Mutations in a minibinder against a Bacteroidota Activator of HSP90 ATPase 1 family protein

The starting design was a 67-residue minibinder, a short strand followed by two helices, set against an Activator of HSP90 ATPase 1 family protein from Bacteroidota.

Target sequence: MDRTKIELEYIFRASPALLYTFFTTPAALVRWFCDEVDINGTTYTFVWSGSEEVAELVEDIENELVRFEFEDYEPGEYLELKMEKSPVTGETILTITDFCDADEVDDQRQLWDSQMKQLRQETGG

Starting binder: RQRVRRPNPWDEYIRLLLLLLLFKREGKGGKPSKRSRIRLERMAHILAIQIENEIEEEEEEQEQQQQ

The predicted pose of the binder on its target:
């Protein structure tokens, strides 16, 4: 199965600090990302309708970048959420780097688009 | 552990429909992968939330129009 890297950009009115809390706080994560999450140290266990996905938070730069390595991703793959404030508009640019099967790129983009719509609603715009 | 979940009658229904469609799409080529199944469950979760948001918006609009 061929795996490929995808990179998506999204614009938010929310600050990097607010977005960072929505990526690392269990009460916030369940509002847009998953049904349930347990955080034990750096180990995040995400749940959707009873299906569990375990990830390790391997890089954590407050208000700037979080990187997760999921148990069922291939070695060297990751999910990265990078937050930058635009010097021109003051809006936040969220860059998502993810990995997926090469024949599922459109499906994965649609998923992120839907989740980002919800995240935008939860964070004010 | 904290979990905030709004009761949503659409969640399981949408999930089952999407799982059936995934099975149909992938059944000729083999068993659906765990990653494909999880993506579908993530999509069902977010669609259920979005449907509930639309229902709440319609209810709020009707209440405002009747006042």
């Amino acid at each position: 199965m061929d795996r490929t890297k995808i990179e998506l950009e999204y614009i938010f009115r929310a600050s990097p600090a607010l977005l960072y809390t929505f990526f690392t706080t269990p009460a916030a994560l369940v509002r847009w990302f998953c049904d349930e999450v347990d955080i034990n140290g750096t180990t995040y266990t995400f749940v959707w309708s009873g299906s569990e996905e375990v990830a390790e938070l391997v890089e954590d730069i407050e208000n700037e970048l979080v990187r997760f390595e999921f148990e069922d991703y291939e070695p060297g793959e990751y999910l990265e959420l990078k937050m930058e404030k635009s010097p021109v508009t003051g809006e936040t640019i969220l860059t998502i780097t993810d990995f997926c099967d090469a024949d599922e790129v459109d499906d994965q983009r649609q998923l992120w688009d839907s989740q980002m719509k919800q995240l935008r609603q939860e964070t004010g715009g | 552990r904290q979990r905030v979940r709004r009761p949503n009658p659409w969640d399981e229904y949408i999930r089952l429909l999407l799982l059936l469609l995934l099975f149909k799409r992938e059944g000729k080529g083999g068993k659906p992968s765990k990653r494909s199944r999880i993506r579908l469950e993530r999509m069902a979760h977010i669609l259920a939330i979005q449907i509930e948001n639309e229902i709440e918006e319609e209810e709020e609009e009707q209440e405002q129009q009747q006042q």

The binder's strand lay by the target's Val30, Glu36 and Asp38. Its second helix made most of the contacts, running from an acidic patch at the target's Glu74, Asp101 and Glu104, past Trp48 and Phe33, and along the target helix bearing Leu111 and Gln118. All structures were modeled, and every statement about binding is a prediction from those models, not a measurement.

The first mutant was R15L+I55E. The binder's Arg15, in the first helix, only grazed the target's Ser49, and Ile55 had no lasting contact. Predicted binding was essentially unchanged, and the starting design remained the running best. Leu15 grazed the same serine and Glu55 found no partner, suggesting that neither position contributed much in this design.

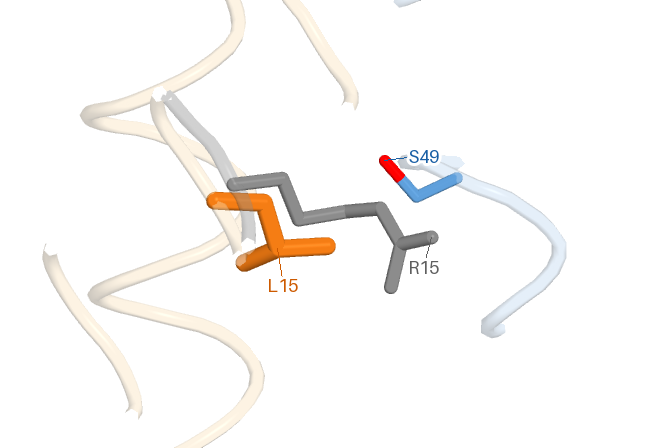
R15L beside the target's Ser49, with the old side chain gray, the new one orange and target residues blue. In every panel, a dashed line is a polar contact in that particular model; some don't hold up in repeat predictions, and the text doesn't count them.

R5K+H45L changed the binder's Arg5, which brushed the target's Asp35, and His45, which lay against Cys34, Asp35 and Trp48 and hydrogen-bonded to Asp35. The pair was predicted to boost binding greatly and became the running best. Lys5 rested on the target's Glu36, and Leu45 on Cys34 and Asp35. The binder's Arg6 gained contact with Asp35 and a hydrogen bond to the target's Val30 backbone, while Arg15 gained one to Ser49. The strand may have seated better, though neither mutation could be credited alone.

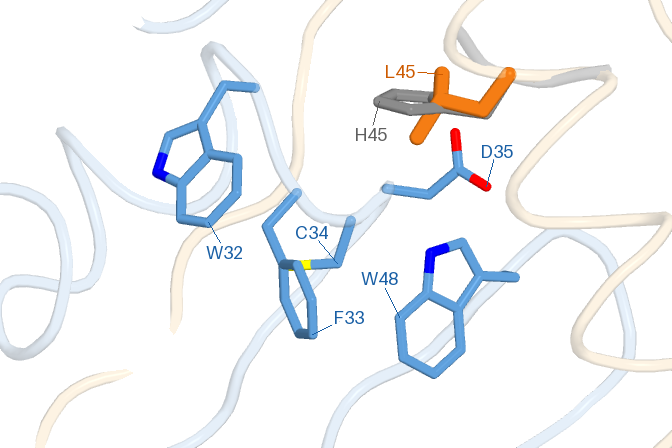
H45L among the target's Phe33, Cys34, Asp35 and Trp48.

R1Q+L45F replaced the binder's Arg1, which formed a salt bridge with the target's Asp38, and the new Leu45, on Cys34 and Asp35. Predicted binding held about level, and neither mutation was kept. Gln1 lost the salt bridge, while Phe45 spread onto the target's Trp32, Phe33 and Trp48. Position 45 apparently had room for a ring, although a gain there could have masked a loss at position 1.

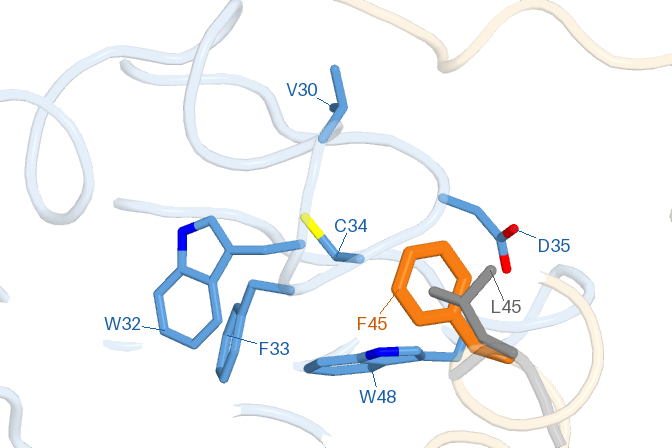
L45F with the target's Trp32, Phe33, Cys34, Asp35 and Trp48.

R35N+R42A altered two arginines in the binder's second helix. Arg35 paired with the target's Glu74 and Asp101, while Arg42 lay against Phe33, Trp48 and Leu111 and hydrogen-bonded to Gln115. Predicted binding was far weaker, and the mutant was dropped. It could not be placed reliably on the target. Shortening both side chains probably cost charge pairing and packing together.

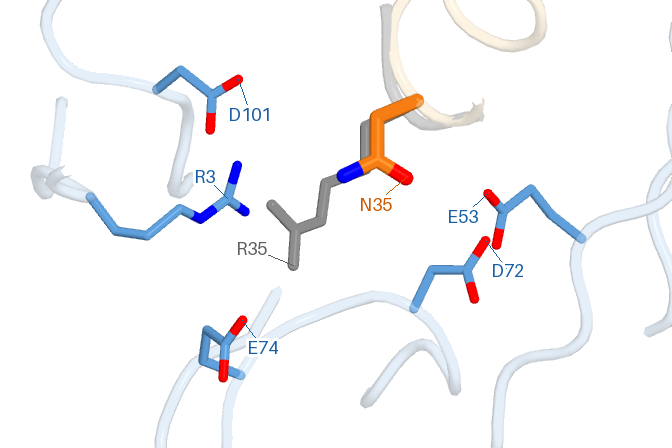
R35N, overlaid on the earlier pose, near the target's Arg3, Asp72, Glu74 and Asp101.

In R3K+I46V, the binder's Arg3 had been salt-bridged to the target's Glu36, and Ile46 had rested on Ser114, Gln115 and Gln118. Binding was predicted to stay much the same, so the running best stood. Lys3 lost the bridge but still touched the target's Asp38. Val46 kept the isoleucine's partners, suggesting that a smaller branched hydrophobic residue was enough.

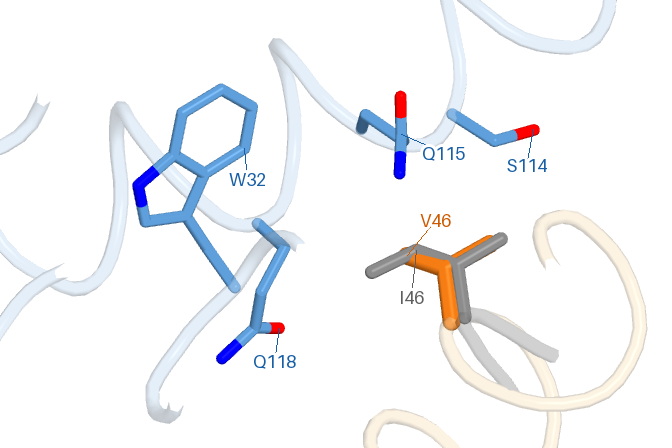
I46V beside the target's Ser114, Gln115 and Gln118.

R1Q+R6Q combined the glutamine at position 1 with a change to the binder's Arg6, which hydrogen-bonded to the backbone of the target's Val30 and Arg31 and lay against Asp35. This was predicted to diminish binding sharply and was not kept. No trustworthy pose emerged. Since R1Q had been tolerated alongside L45F, Arg6 was the likelier cause; glutamine has less reach and no charge to offer backbone carbonyls.

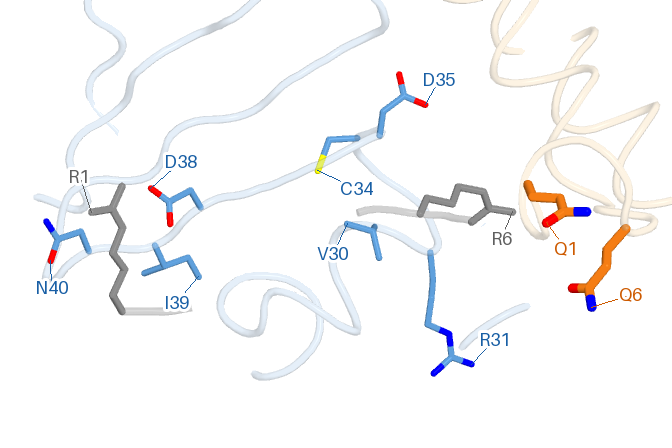
R1Q and R6Q, overlaid on the earlier pose, near the target's Val30, Arg31, Asp35 and Asp38.

R39Y+E41S changed the binder's Arg39, salt-bridged to the target's Glu104 and Asp107, and Glu41, hydrogen-bonded to Ser51. Predicted binding was weaker, leaving the running best in place. Tyr39 reached the target's Leu111 and the Asp107 backbone, and Ser41 touched Trp48, but the original polar links were gone, as was the bridge from the binder's Lys28 to Glu104. A neutral ring probably suited this acidic patch less well.

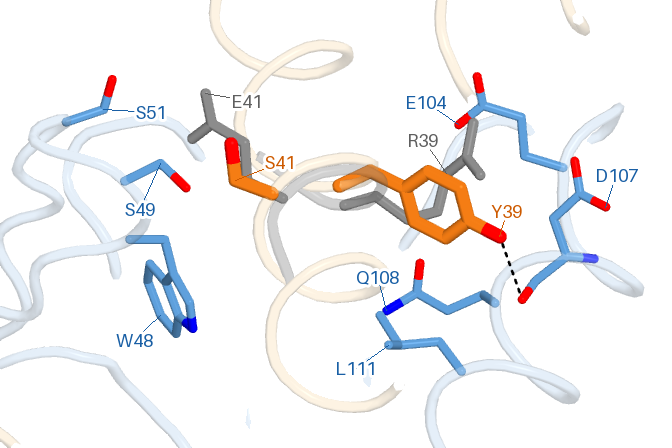
R39Y and E41S with the target's Trp48, Ser51, Glu104, Asp107 and Leu111.

K5N+R42M replaced the binder's Lys5, on the target's Glu36, and Arg42, between Phe33, Trp48, Leu111 and Gln115. A steep fall in predicted binding ruled the pair out. The modeled placement was too uncertain to read. Methionine is long and can pack against aromatic rings, but it cannot donate arginine's hydrogen bond; the lost charge at position 5 may also have mattered.

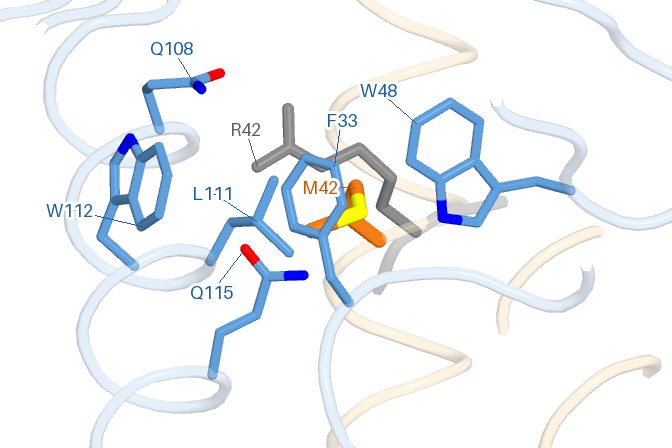
R42M, overlaid on the earlier pose, among the target's Phe33, Trp48, Leu111 and Gln115.

V4Y+R42Q paired another substitution of the binder's Arg42 with one at Val4, which sat on the target's Pro26, Ala27 and Val30 and paired backbones with Val37. The mutant was predicted to diminish binding and was set aside. Tyr4 preserved the valine's contacts. Gln42 still touched the target's Trp48 and Leu111 but no longer Phe33 or Gln115, so its shorter reach was the more evident explanation.

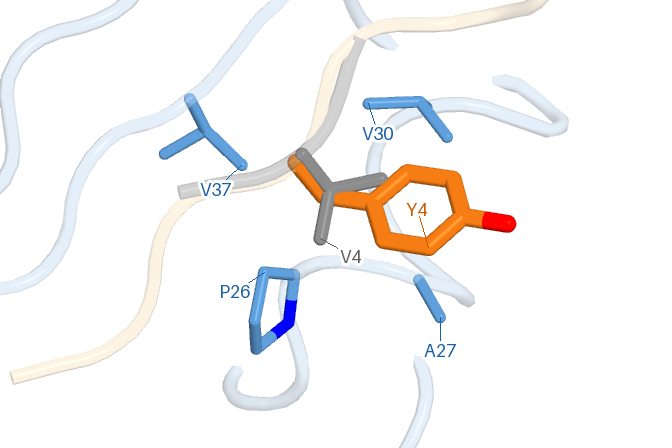
V4Y against the target's Pro26, Ala27, Val30 and Val37.

K5R+R39P restored the starting arginine in place of the binder's Lys5, beside the target's Glu36, and put proline where Arg39 had bridged to Glu104 and Asp107. Predicted binding was much weaker, and the running best was retained. The model gave no dependable pose. Proline removes the charge and tends to disrupt a helix, although reversing R5K could have contributed.

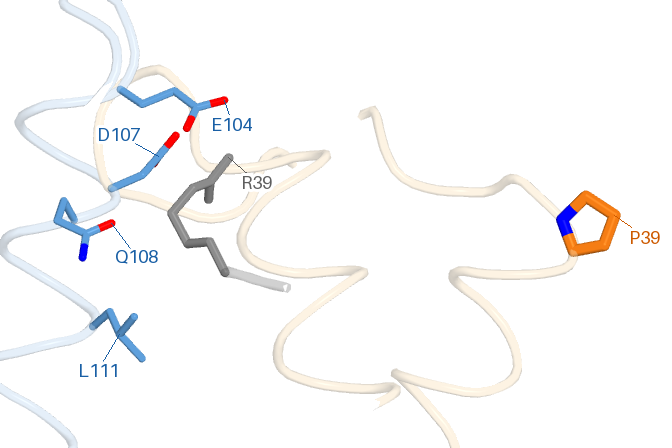
R39P, overlaid on the earlier pose, near the target's Glu104, Asp107, Gln108 and Leu111.

M43W+I46T altered the face toward the target's helix, where the binder's Met43 touched Gln110 and Leu111, and Ile46 touched Ser114, Gln115 and Gln118. Predicted binding declined, and neither was carried forward. Trp43 added the target's Ser114, but Thr46 kept only that serine, and the binder's Arg42 came off Phe33. Threonine is shaped like the tolerated valine, so its polarity, or the tryptophan's bulk, may have loosened the fit.

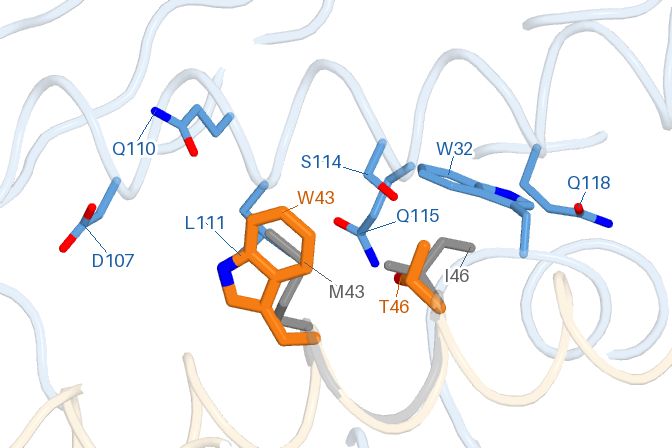
M43W and I46T along the target's Gln110, Leu111, Ser114, Gln115 and Gln118.

V4D+R15Y changed the binder's Val4, on the target's Pro26, Ala27 and Val30, and Arg15, which in the running best bridged to Asp35 and hydrogen-bonded to Ser49. This pair was predicted to diminish binding and was discarded. Asp4 kept the backbone pairing but lost the target's Val30, and Tyr15 merely skimmed Ser49. A charge on a nonpolar patch and a missing salt bridge were both plausible costs.

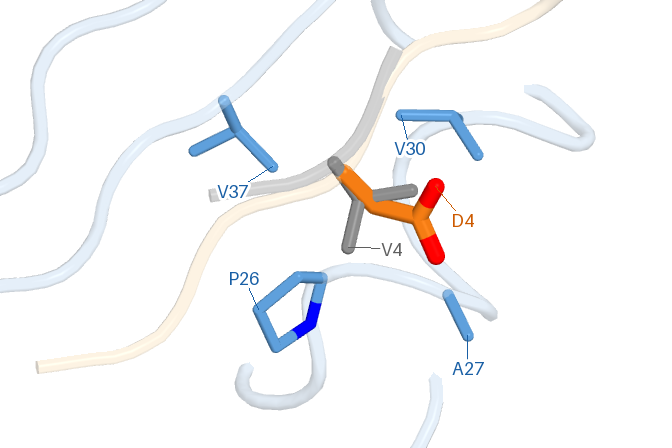
V4D by the target's Pro26, Ala27, Val30 and Val37.

K5R+I49E again reverted the binder's Lys5, on the target's Glu36, and also replaced Ile49, which leaned on Gln118. Predicted binding fell a long way, so the running best stayed. Without a reliable pose, the cause was unclear. Glutamate may have been a poor substitute for nonpolar packing, but this mutant, like the other reversion, could also have given up a benefit of Lys5.

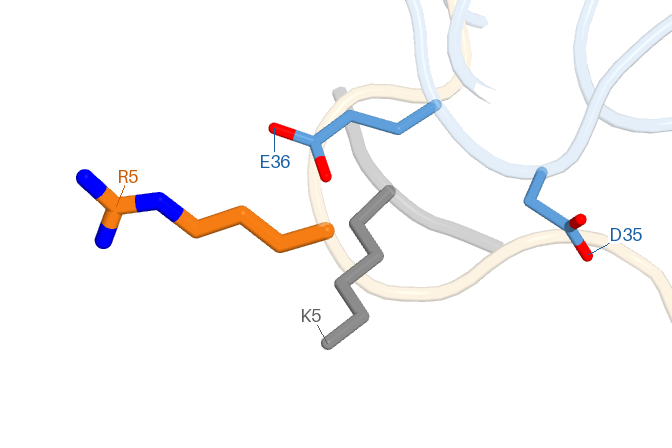
K5R, overlaid on the earlier pose, beside the target's Asp35 and Glu36.

R15F+I46A replaced the binder's Arg15, linked to the target's Asp35 and Ser49, and Ile46, spanning Ser114, Gln115 and Gln118. Weaker predicted binding kept it from being adopted. Phe15 lay on Ser49 without the polar bonds, and Ala46 reached only Ser114. Alanine was probably too small for a site that valine had covered, though the lost charge could have shared the blame.

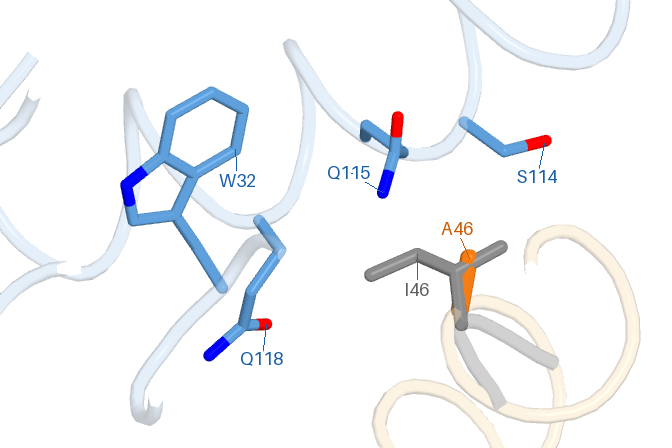
I46A beside the target's Ser114, Gln115 and Gln118.

R15L+A48S revisited leucine at the binder's Arg15, now a partner of the target's Asp35 and Ser49, and changed Ala48, which had no regular target contact. Predicted binding was weaker, and the mutant was passed over. Leu15 hardly reached Ser49, Ser48 stayed out of contact, and the binder's Lys28 and Arg39 each lost a salt bridge. R15L had been tolerated in the starting design, so Arg15 seemed to matter only once it engaged the target, although serine might also have destabilized the helix.

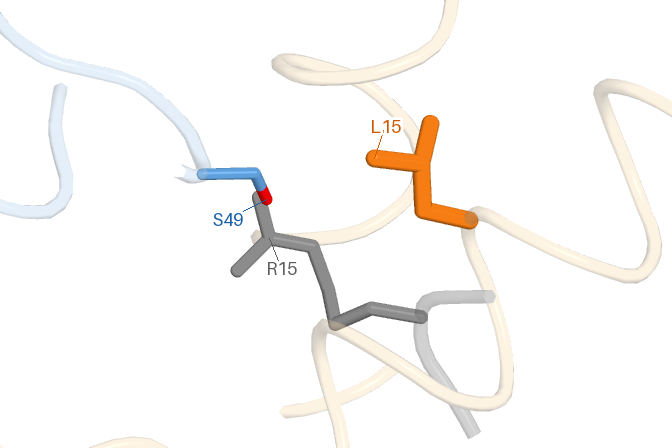
R15L near the target's Ser49, with the earlier binder overlaid on the new pose.

R1K+R42I changed the binder's Arg1, bridged to the target's Asp38, and Arg42, set against Phe33, Trp48 and Leu111 and bonded to Gln115. The pair was predicted to diminish binding severely and was rejected. Its position on the target was unresolved. Lysine preserved the charge at position 1, pointing to position 42, where every replacement had accompanied weaker predicted binding.

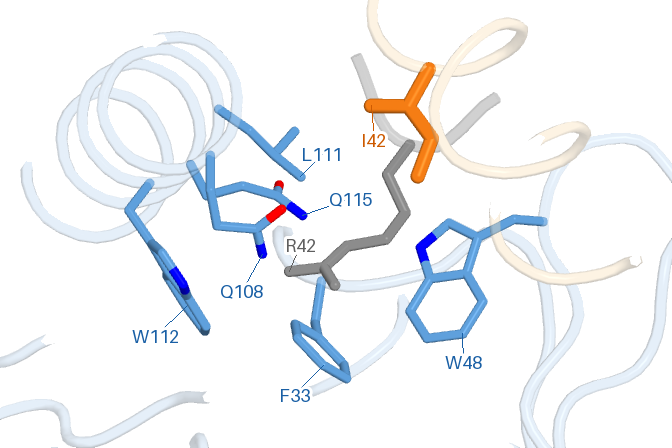
R42I among the target's Phe33, Trp48, Leu111 and Gln115.

L20R+S36R replaced the binder's Leu20, which had no persistent target contact, and Ser36, which hydrogen-bonded to the target's Glu104. Predicted binding was stronger, and this became the running best. Arg20 stayed clear of the target and Arg36 only brushed Glu104, so direct contacts did not explain the gain. Extra positive charge may have favored the acidic target at longer range.

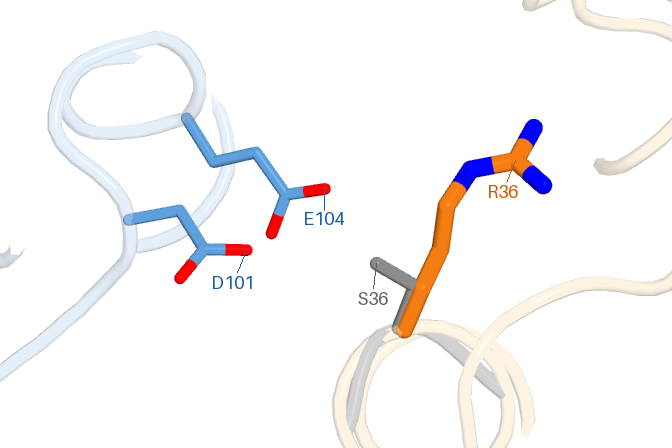
S36R near the target's Asp101 and Glu104.

That mutant was the best design overall. It carried R5K+L20R+S36R+H45L, had a confidently modeled interface, and was predicted to bind far more strongly than the start.

Final binder: RQRVKRPNPWDEYIRLLLLRLLFKREGKGGKPSKRRRIRLERMALILAIQIENEIEEEEEEQEQQQQ

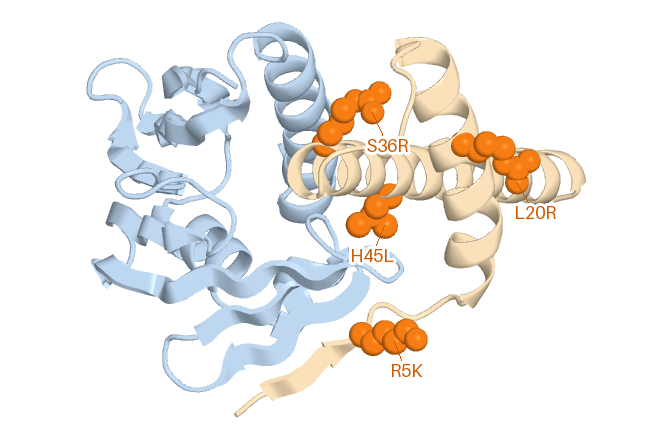
The final complex, with the target pale blue, the binder pale orange and side chains differing from the start as orange spheres.

Although mutations always came in pairs, the predictions favored a consistent pattern: a positively charged binder with a few nonpolar contacts. They favored arginine at binder position 42, packing on the target's Phe33 and Trp48 while bonding to Gln115, and at position 6, against the Val30 and Arg31 backbone. They also favored Arg15, Arg35 and Arg39 facing the target's Asp35, Glu74 and Glu104/Asp107, respectively, Lys5 by Glu36, and added arginines at 20 and 36. Nonpolar side chains suited binder positions 4, 45 (leucine or phenylalanine), 46 (isoleucine or valine) and probably 49. The changes to avoid were neutral replacements for those engaged arginines, proline in the second helix, acidic residues at 4 or 49, and alanine or threonine at 46.